Scientist: The target is a DUF1643 domain-containing protein from Alphaproteobacteria.

Target sequence: MKIKTEAIESHASFSPCRQWRYTLERRFAFGEGIINFIMLNPSTADEDHNDPTVGRCEKIALSRNYNGMIITNLYAYRATDPREMMRAHAGGADVIGAENDCAIINSASRSKQVICAWGNHGVLAGRSKQVKEMLTPMHAKLHYLVMNKSGEPKHPLYVAAGCEPIQWVLTNAK

Starting minibinder: SLKAEFNEFLIEMFGHISFIESREQLEEHLKDTKEMAVEWGFAELINSPEGREMVFAMAEKMAEEDGLEEVLEWLAEFR

Predicted structure:
Amino acid sequence: MKIKTEAIESHASFSPCRQWRYTLERRFAFGEGIINFIMLNPSTADEDHNDPTVGRCEKIALSRNYNGMIITNLYAYRATDPREMMRAHAGGADVIGAENDCAIINSASRSKQVICAWGNHGVLAGRSKQVKEMLTPMHAKLHYLVMNKSGEPKHPLYVAAGCEPIQWVLTNAK
Amino acid sequence: SLKAEFNEFLIEMFGHISFIESREQLEEHLKDTKEMAVEWGFAELINSPEGREMVFAMAEKMAEEDGLEEVLEWLAEFR
């Protein structure tokens, strides 16, 4: 069963074949400012419907009084099971997607806060490091909810709903 | 079908099972999965023996694919 978004306006950017989702953007009736979540890869959510992950992100955004939310991902390749995306990569597919780096940078730039939440699989092909480097100009906005022992930020489905974001100080200062 | 939709929900809930780093975190995630299943329209399934088996089968499958031996041991204890 798909649960409808609480957004009053929603937009998504897909590749023509819809195998890659670059952004999912939502506006809410109340609140102020935009929050950006950067996760691993898209699942089934679209302009009208949530999946469990986006639903959790939407609740976080609303509880923190944001009136806008943008979902981006390390990889734009849509798969409910991240292992399907990893297998596609092993088979030679471009799981990042041609427009994804621009989508990540533009979304973070427009946002008041960026929550990194891509999990342990984000190390595939060095991608989490690449994205952290891309976001260096915006480092003051970067946050995580809970950090895994691996040093990768925990996925929203594995974090308590009331968890306060923690600024992620990228190791620029020694 | 409702079972097929529930299975997709479970793939989402356990796809990142490698984040579970303690027995306590697994127990909390299993509880949260049950609560979310009710919210998402699977109340009858999640409270049935069949639905419970689907939860553990999915969690075990994902933990096996990621090589998470401790998680598999904890899952066996909670079964």

Colleague: All structures and binding outcomes here come from a model, not from measurement.

Scientist: With the starting design as our template, suppose it acquires E5K+Q25Y+M62E. Which way would binding move?

Colleague: Sharply downward, the model predicts. Binder Lys5 loses the hydrogen bond Glu5 made to target Met1's backbone, while Tyr25 gains contact with the target's Lys154 and Tyr158. Binder Met62 lay against target Asp81 and Arg83; glutamate forms a salt bridge with the arginine but sits near the like-charged aspartate. That repulsion may contribute, though no mutation is isolated.

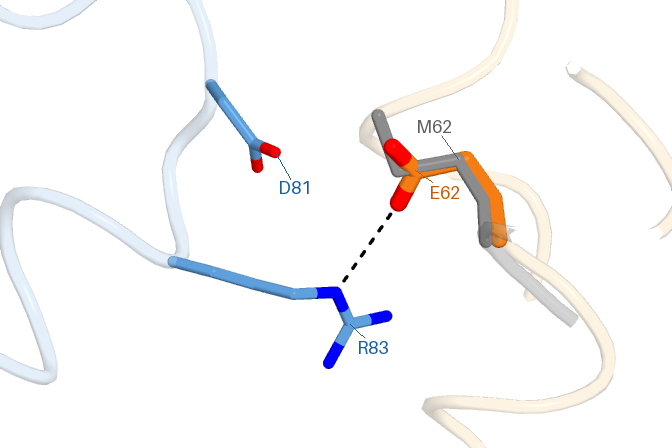
M62E beside target Asp81 and Arg83, with the old side chain gray, the new one orange and target residues blue. Dashes in these pictures mark polar contacts in a single prediction; the description keeps to bonds found in a majority of the models.

Scientist: Does F14L+E39D+G41F retain, exceed or fall short of the template's binding?

Colleague: It is predicted to fall short. Shortening binder Glu39 removes its salt bridge with target Lys59, and Leu14 loses a faint contact with target Arg83. Binder Phe41 now rests on target Met1, apparently without compensating.

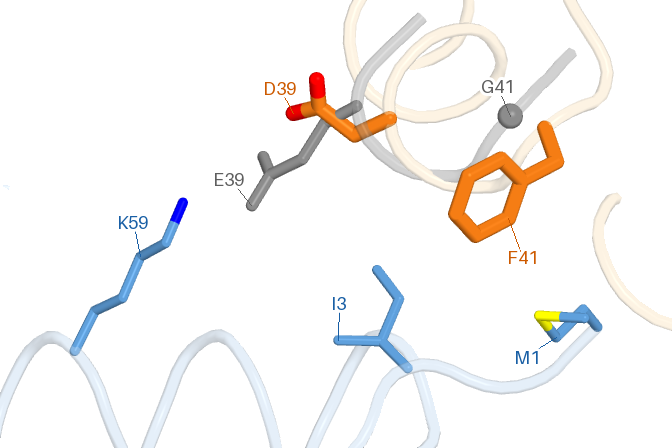
E39D and G41F with target Met1, Ile3 and Lys59.

Scientist: Could H16A give the binder a tighter hold?

Colleague: No, the predicted hold is looser. Binder His16, in the first helix, nestles among target Leu40, Pro82, His155 and Tyr158. Alanine keeps only the Tyr158 contact and backbone hydrogen bond, suggesting that the ring usefully fills this space.

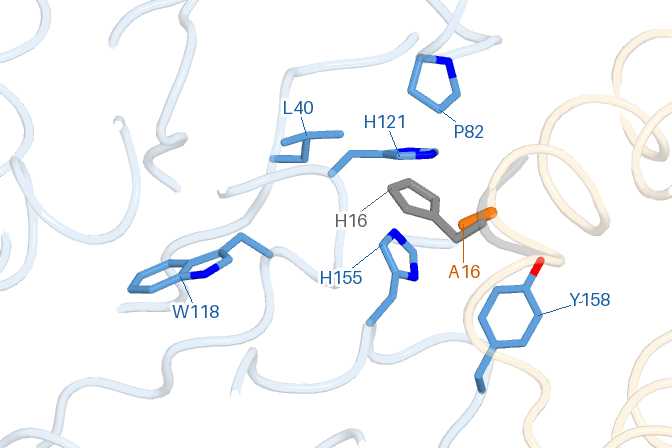
H16A among target Leu40, Pro82, His155 and Tyr158.

Scientist: Where would I11G+E12R+E21R take binding?

Colleague: Far downward, by prediction. In the template, Ile11 lies against target Thr80 and Asp81, Glu12 hydrogen-bonds to target Ser43 and Thr53, and Glu21 meets target Asn148 and Lys149. The model cannot place this variant reliably, so its new contacts are unknown. Glycine may also destabilize the helix.

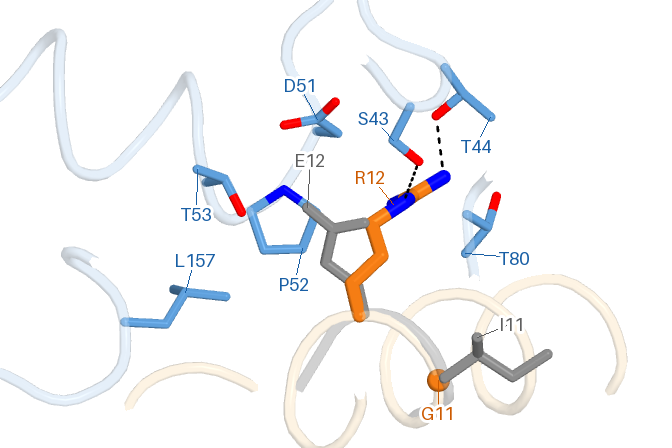
E12R and I11G with target Ser43, Asp51, Thr53 and Thr80.

Scientist: How does I20F+E21R+D32I compare with the template?

Colleague: Its computed binding falls well short. Binder Phe20 keeps isoleucine's contact with target Tyr158, but Arg21 loses the hydrogen bond to target Lys149's backbone, and Ile32 gives up aspartate's salt bridge with target Arg56. Removing acids beside basic target residues is a plausible cause.

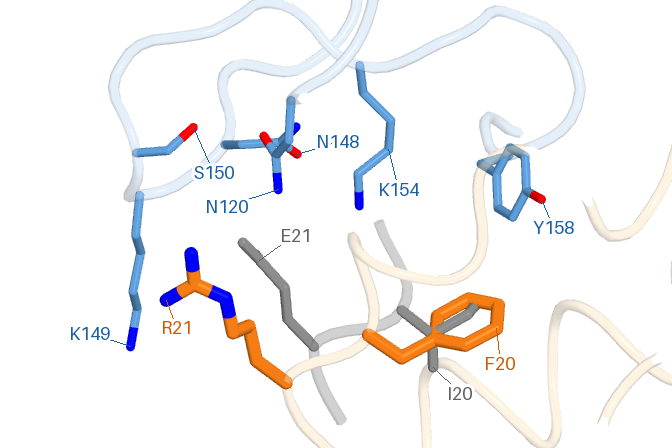
E21R and I20F near target Asn148, Lys149 and Tyr158.

Scientist: Could E8R tighten the hold?

Colleague: No, the modelled hold stays similar. Either side chain at binder position 8 only grazes target Thr80, probably leaving charge there unimportant. The template stays.

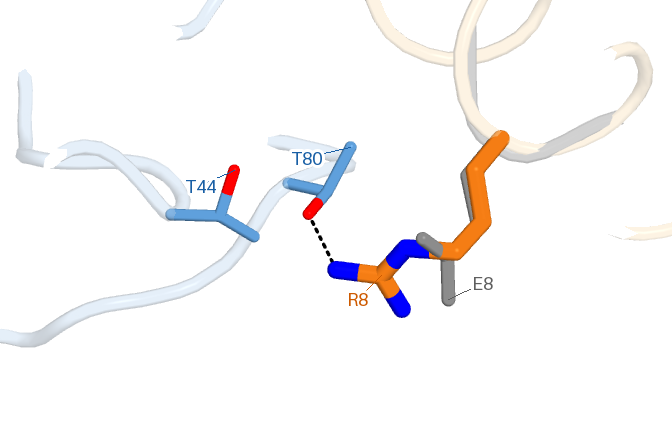
E8R near target Thr44 and Thr80.

Scientist: If the template acquires F14L alone, which way does binding go?

Colleague: Downward, the model says. Binder Phe14 only brushes target Arg83 and Tyr158, and leucine still brushes Tyr158. Elsewhere, binder Met36 leaves target Leu157 while binder Trp40 reaches target Met1. These small shifts don't clearly explain the drop.

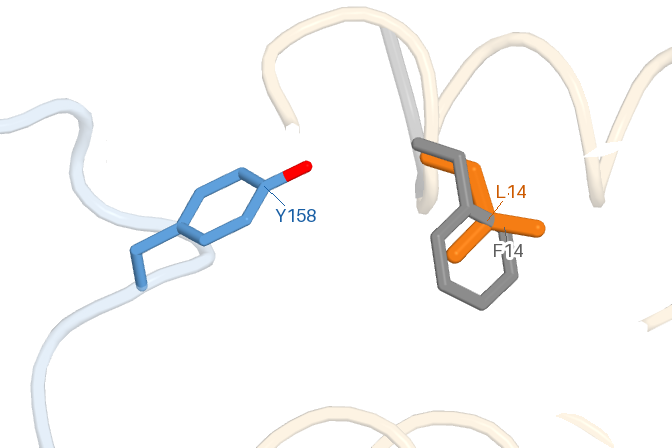
F14L beside target Tyr158.

Scientist: Does E21V match, beat or trail the template?

Colleague: It trails in predicted binding. Binder Glu21, in the loop after the first helix, touches target Asn148 and hydrogen-bonds to Lys149's backbone. Valine makes no lasting contact, and binder Phe19 loses its backbone bond to target Lys154. Glutamate's reach and polar tip seem to secure this edge.

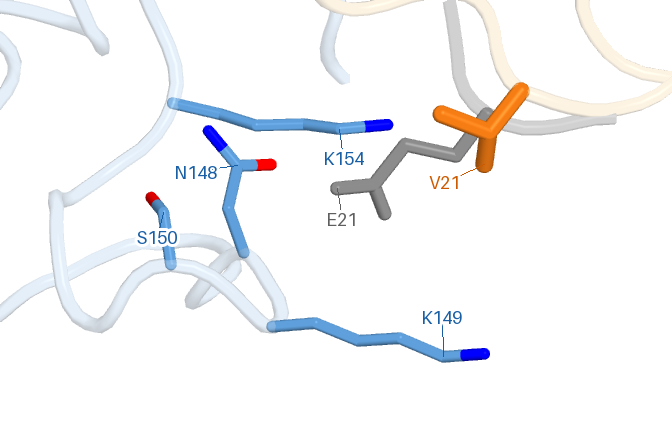
E21V near target Asn148, Lys149 and Lys154.

Scientist: Might F19L strengthen the grip?

Colleague: Yes, a tighter grip is predicted, and this becomes the template. Binder Phe19, at the end of the first helix, sits among target Gly119, Asn120, Lys154, His155 and Tyr158. Leucine keeps those neighbours and adds Asn148, suggesting that a smaller side chain fits more comfortably.

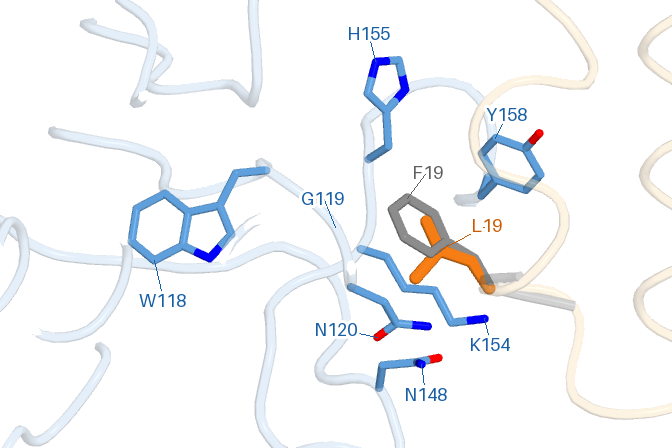
F19L among target Gly119, Asn120, Asn148, Lys154, His155 and Tyr158.

Scientist: Add I17V+L19D+I46V to that. Which direction now?

Colleague: Upward, by prediction, so all three carry into the template. Binder Asp19 adds hydrogen bonds to target Asn148 and the backbones of Asn120 and His155, which leucine's side chain cannot make. Binder Val17 keeps the backbone bond to target Tyr158, and position 46 stays off the interface. Aspartate is the likeliest contributor, since a carboxylate suits backbone NH groups, but it isn't tested alone.

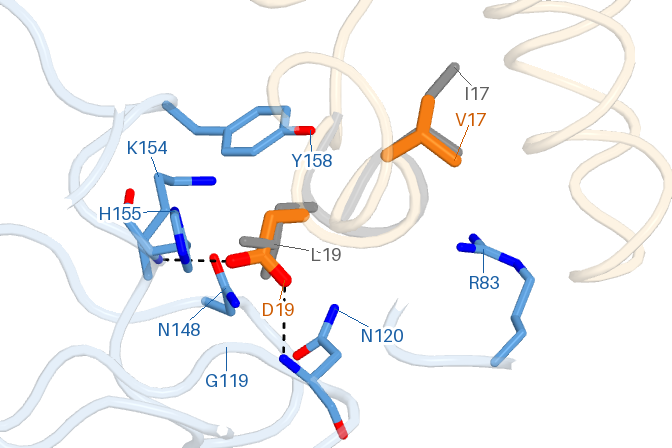
L19D and I17V with target Asn120, Asn148, His155 and Tyr158.

Scientist: Does S18D+E21R+M36L retain the new template's binding?

Colleague: It falls far short in the model. Binder Asp18 adds contacts with target Asn120 and His121, but Arg21 loses glutamate's hold on target Asn148 and Lys149. Binder Leu36 only skims target Pro52 and Leu157, where methionine sat snugly. The loss at 21 echoes the valine result, though blame may be shared.

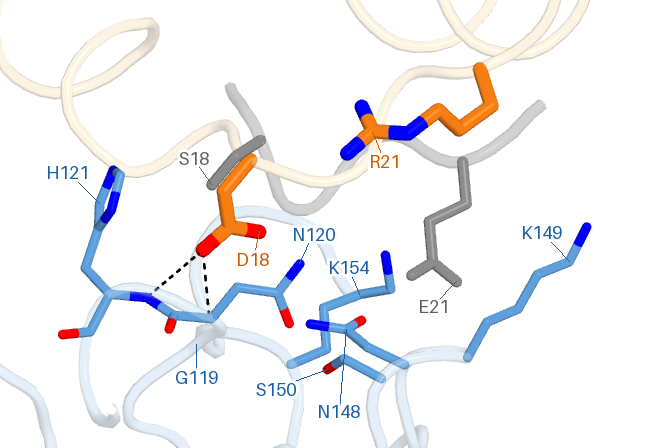
S18D and E21R with target Asn120, His121, Asn148 and Lys149.

Scientist: Could E5D give a firmer hold?

Colleague: No, a similar hold is expected, so it isn't kept. Binder Glu5 has no persistent contact in this template, and aspartate just grazes target Met1, so little changes.

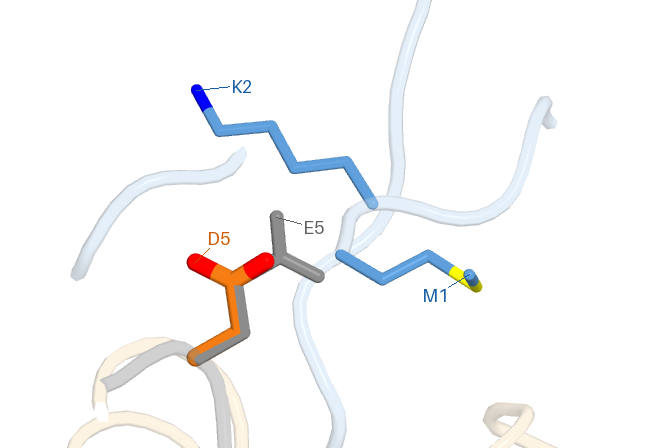
E5D near target Met1 and Lys2.

Scientist: Which way would E12T+M36W+M62K push binding?

Colleague: Probably nowhere; the prediction is flat and the template stays. Binder Thr12 loses hydrogen bonds to target Ser43 and Thr53 but removes a like charge beside Asp51. Binder Trp36 trades target Leu157 for Gly55, Arg56 and Lys59. Binder Lys62 pairs with target Asp81, while binder Glu65 loses its salt bridge to target Arg83. Gains and losses may cancel.

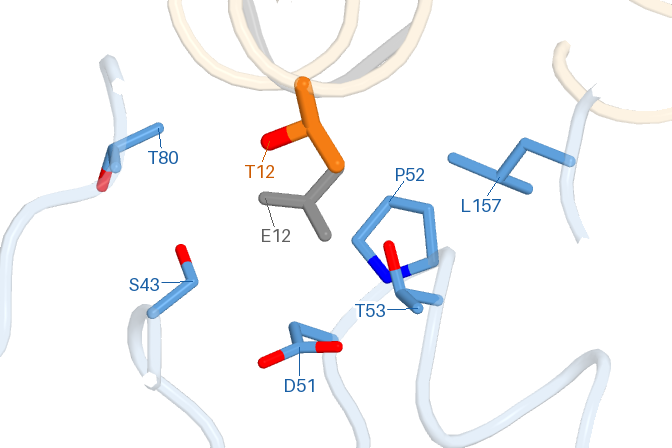
E12T with target Ser43, Asp51, Pro52 and Thr53.

Scientist: Does D19Y+H29M+W40L exceed the template, equal it or fall short?

Colleague: It falls short by a wide predicted margin. Binder Tyr19 bonds to the backbones of target Trp118 and Gly119 in place of aspartate's side-chain bonds. Binder Met29 loses histidine's bond to target Leu157's backbone. Binder Trp40 spanned target Met1, Ile3, Asn50, Asp51 and Pro52, whereas leucine reaches only Ile3. Any of these could matter.

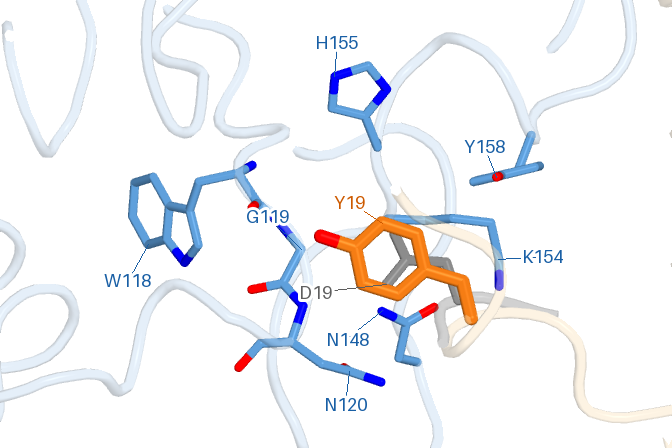
D19Y among target Trp118, Gly119, Asn120, Asn148 and His155.

Scientist: Would S18N make the binder hold tighter?

Colleague: No, the computed hold is about the same, so serine stays. Binder Asn18 keeps the backbone bond to target Asn120 and gains a hydrogen bond to His121, but binder Asp66 loses its own bond to that histidine. It looks like an exchange of partners.

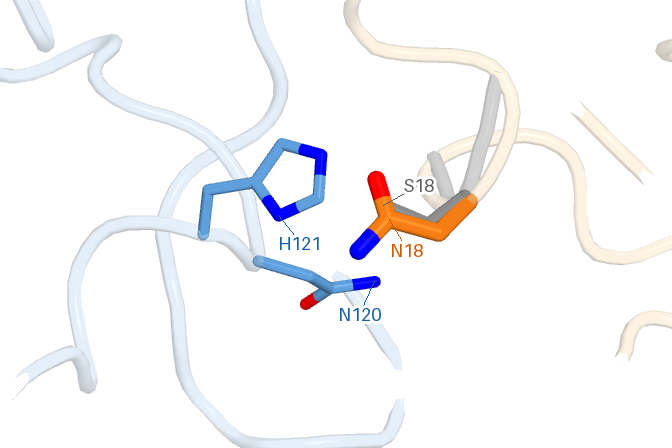
S18N beside target Asn120 and His121.

Scientist: And if the template acquires I11T+F14V+M62K?

Colleague: Predicted binding stays level, and the template stands. Binder Thr11 preserves isoleucine's contacts with target Thr80 and Asp81, and Val14 remains marginal, though it is unclear why it is tolerated here when leucine alone wasn't. Binder Lys62 again pairs with target Asp81 as binder Glu65 lets go of target Arg83.

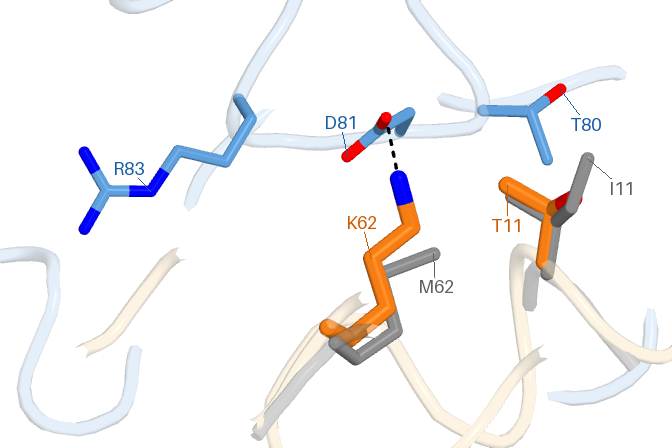
I11T and M62K with target Thr80, Asp81 and Arg83.

Scientist: How does F14P+D19E+W40I measure up?

Colleague: It falls far below the template's predicted binding. Binder Glu19 keeps aspartate's hydrogen bonds, so suspicion falls more on the others. Binder Ile40 touches only target Ile3, surrendering most of tryptophan's footprint, and Pro14 could distort the first helix.

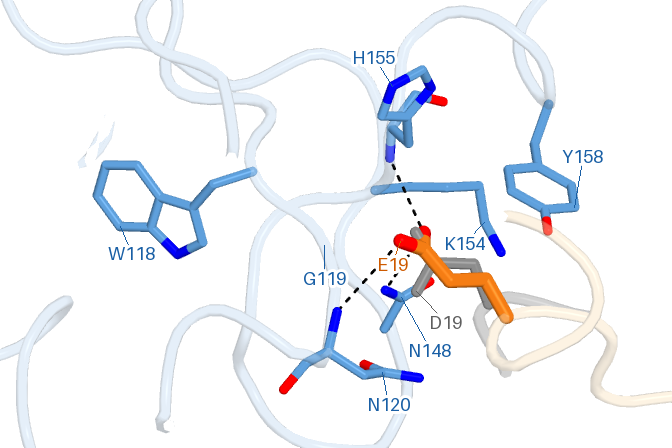
D19E among target Asn120, Asn148, Lys154 and His155.

Scientist: Could E5D+E12H+F42E tighten the grip?

Colleague: No, the modelled grip stays similar, and they aren't adopted. Binder His12 keeps the bond to target Ser43, loses the one to Thr53, reaches Thr80 and removes the like charge near Asp51, perhaps an even trade. Binder Asp5 settles against target Met1, and position 42 remains away from the target.

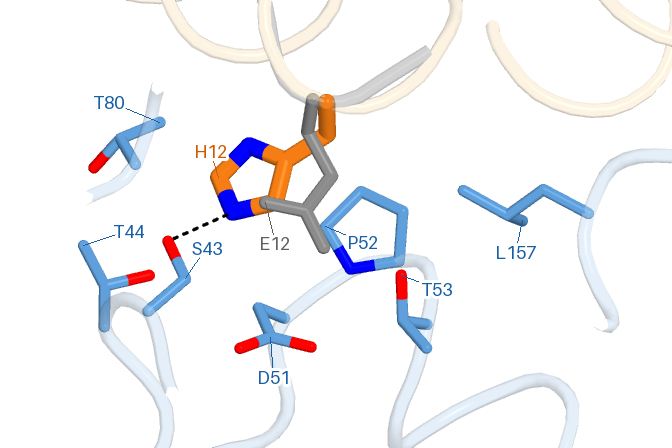
E12H with target Ser43, Asp51, Thr53 and Thr80.

Scientist: Which design comes out best overall?

Colleague: The one carrying I17V+F19D+I46V relative to the start. It is predicted to bind far better, with a confidently modelled interface.

Final sequence: SLKAEFNEFLIEMFGHVSDIESREQLEEHLKDTKEMAVEWGFAELVNSPEGREMVFAMAEKMAEEDGLEEVLEWLAEFR

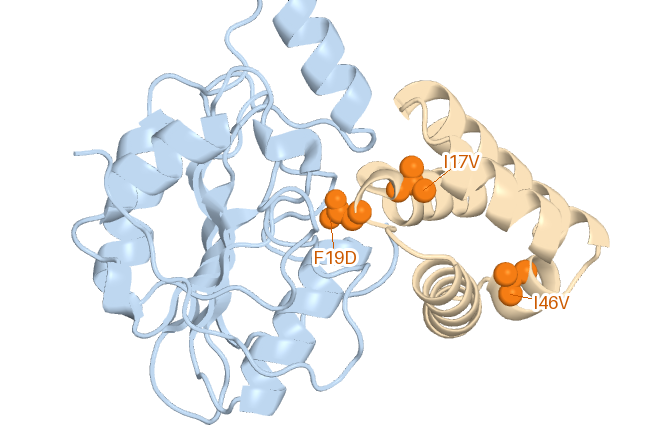
The final complex, with the target pale blue, the binder pale orange and side chains that differ from the start as orange spheres.

Scientist: So what does this target want from a binder?

Colleague: The predictions favor a first helix whose backbone bonds to target Arg83, Asn120, Lys154 and Tyr158. Single mutations support keeping binder His16 to fill the space beside target His155, Glu21 to reach target Asn148 and Lys149, and, less explicably, Phe14 over leucine. Binder position 19 appears to prefer a compact side chain: leucine beats phenylalanine, and the best design uses aspartate to hydrogen-bond with the surrounding backbone.

Combined mutations give weaker support for a broad aromatic ring at binder position 40, over target Asn50 to Pro52, and for acids at 32 and 39, facing target Arg56 and Lys59. Binder position 8 tolerates charge reversal, 5 and 18 take conservative changes, and 12 accepts threonine or histidine in the combinations tried.

The predictions argue against alanine at 16 and valine at 21. Arginine at 21, aliphatic replacements for Trp40, glutamate at 62 beside target Asp81, and glycine at 11 or proline at 14 appear only in combinations predicted to bind much worse, so they are best avoided, although their individual costs are unknown.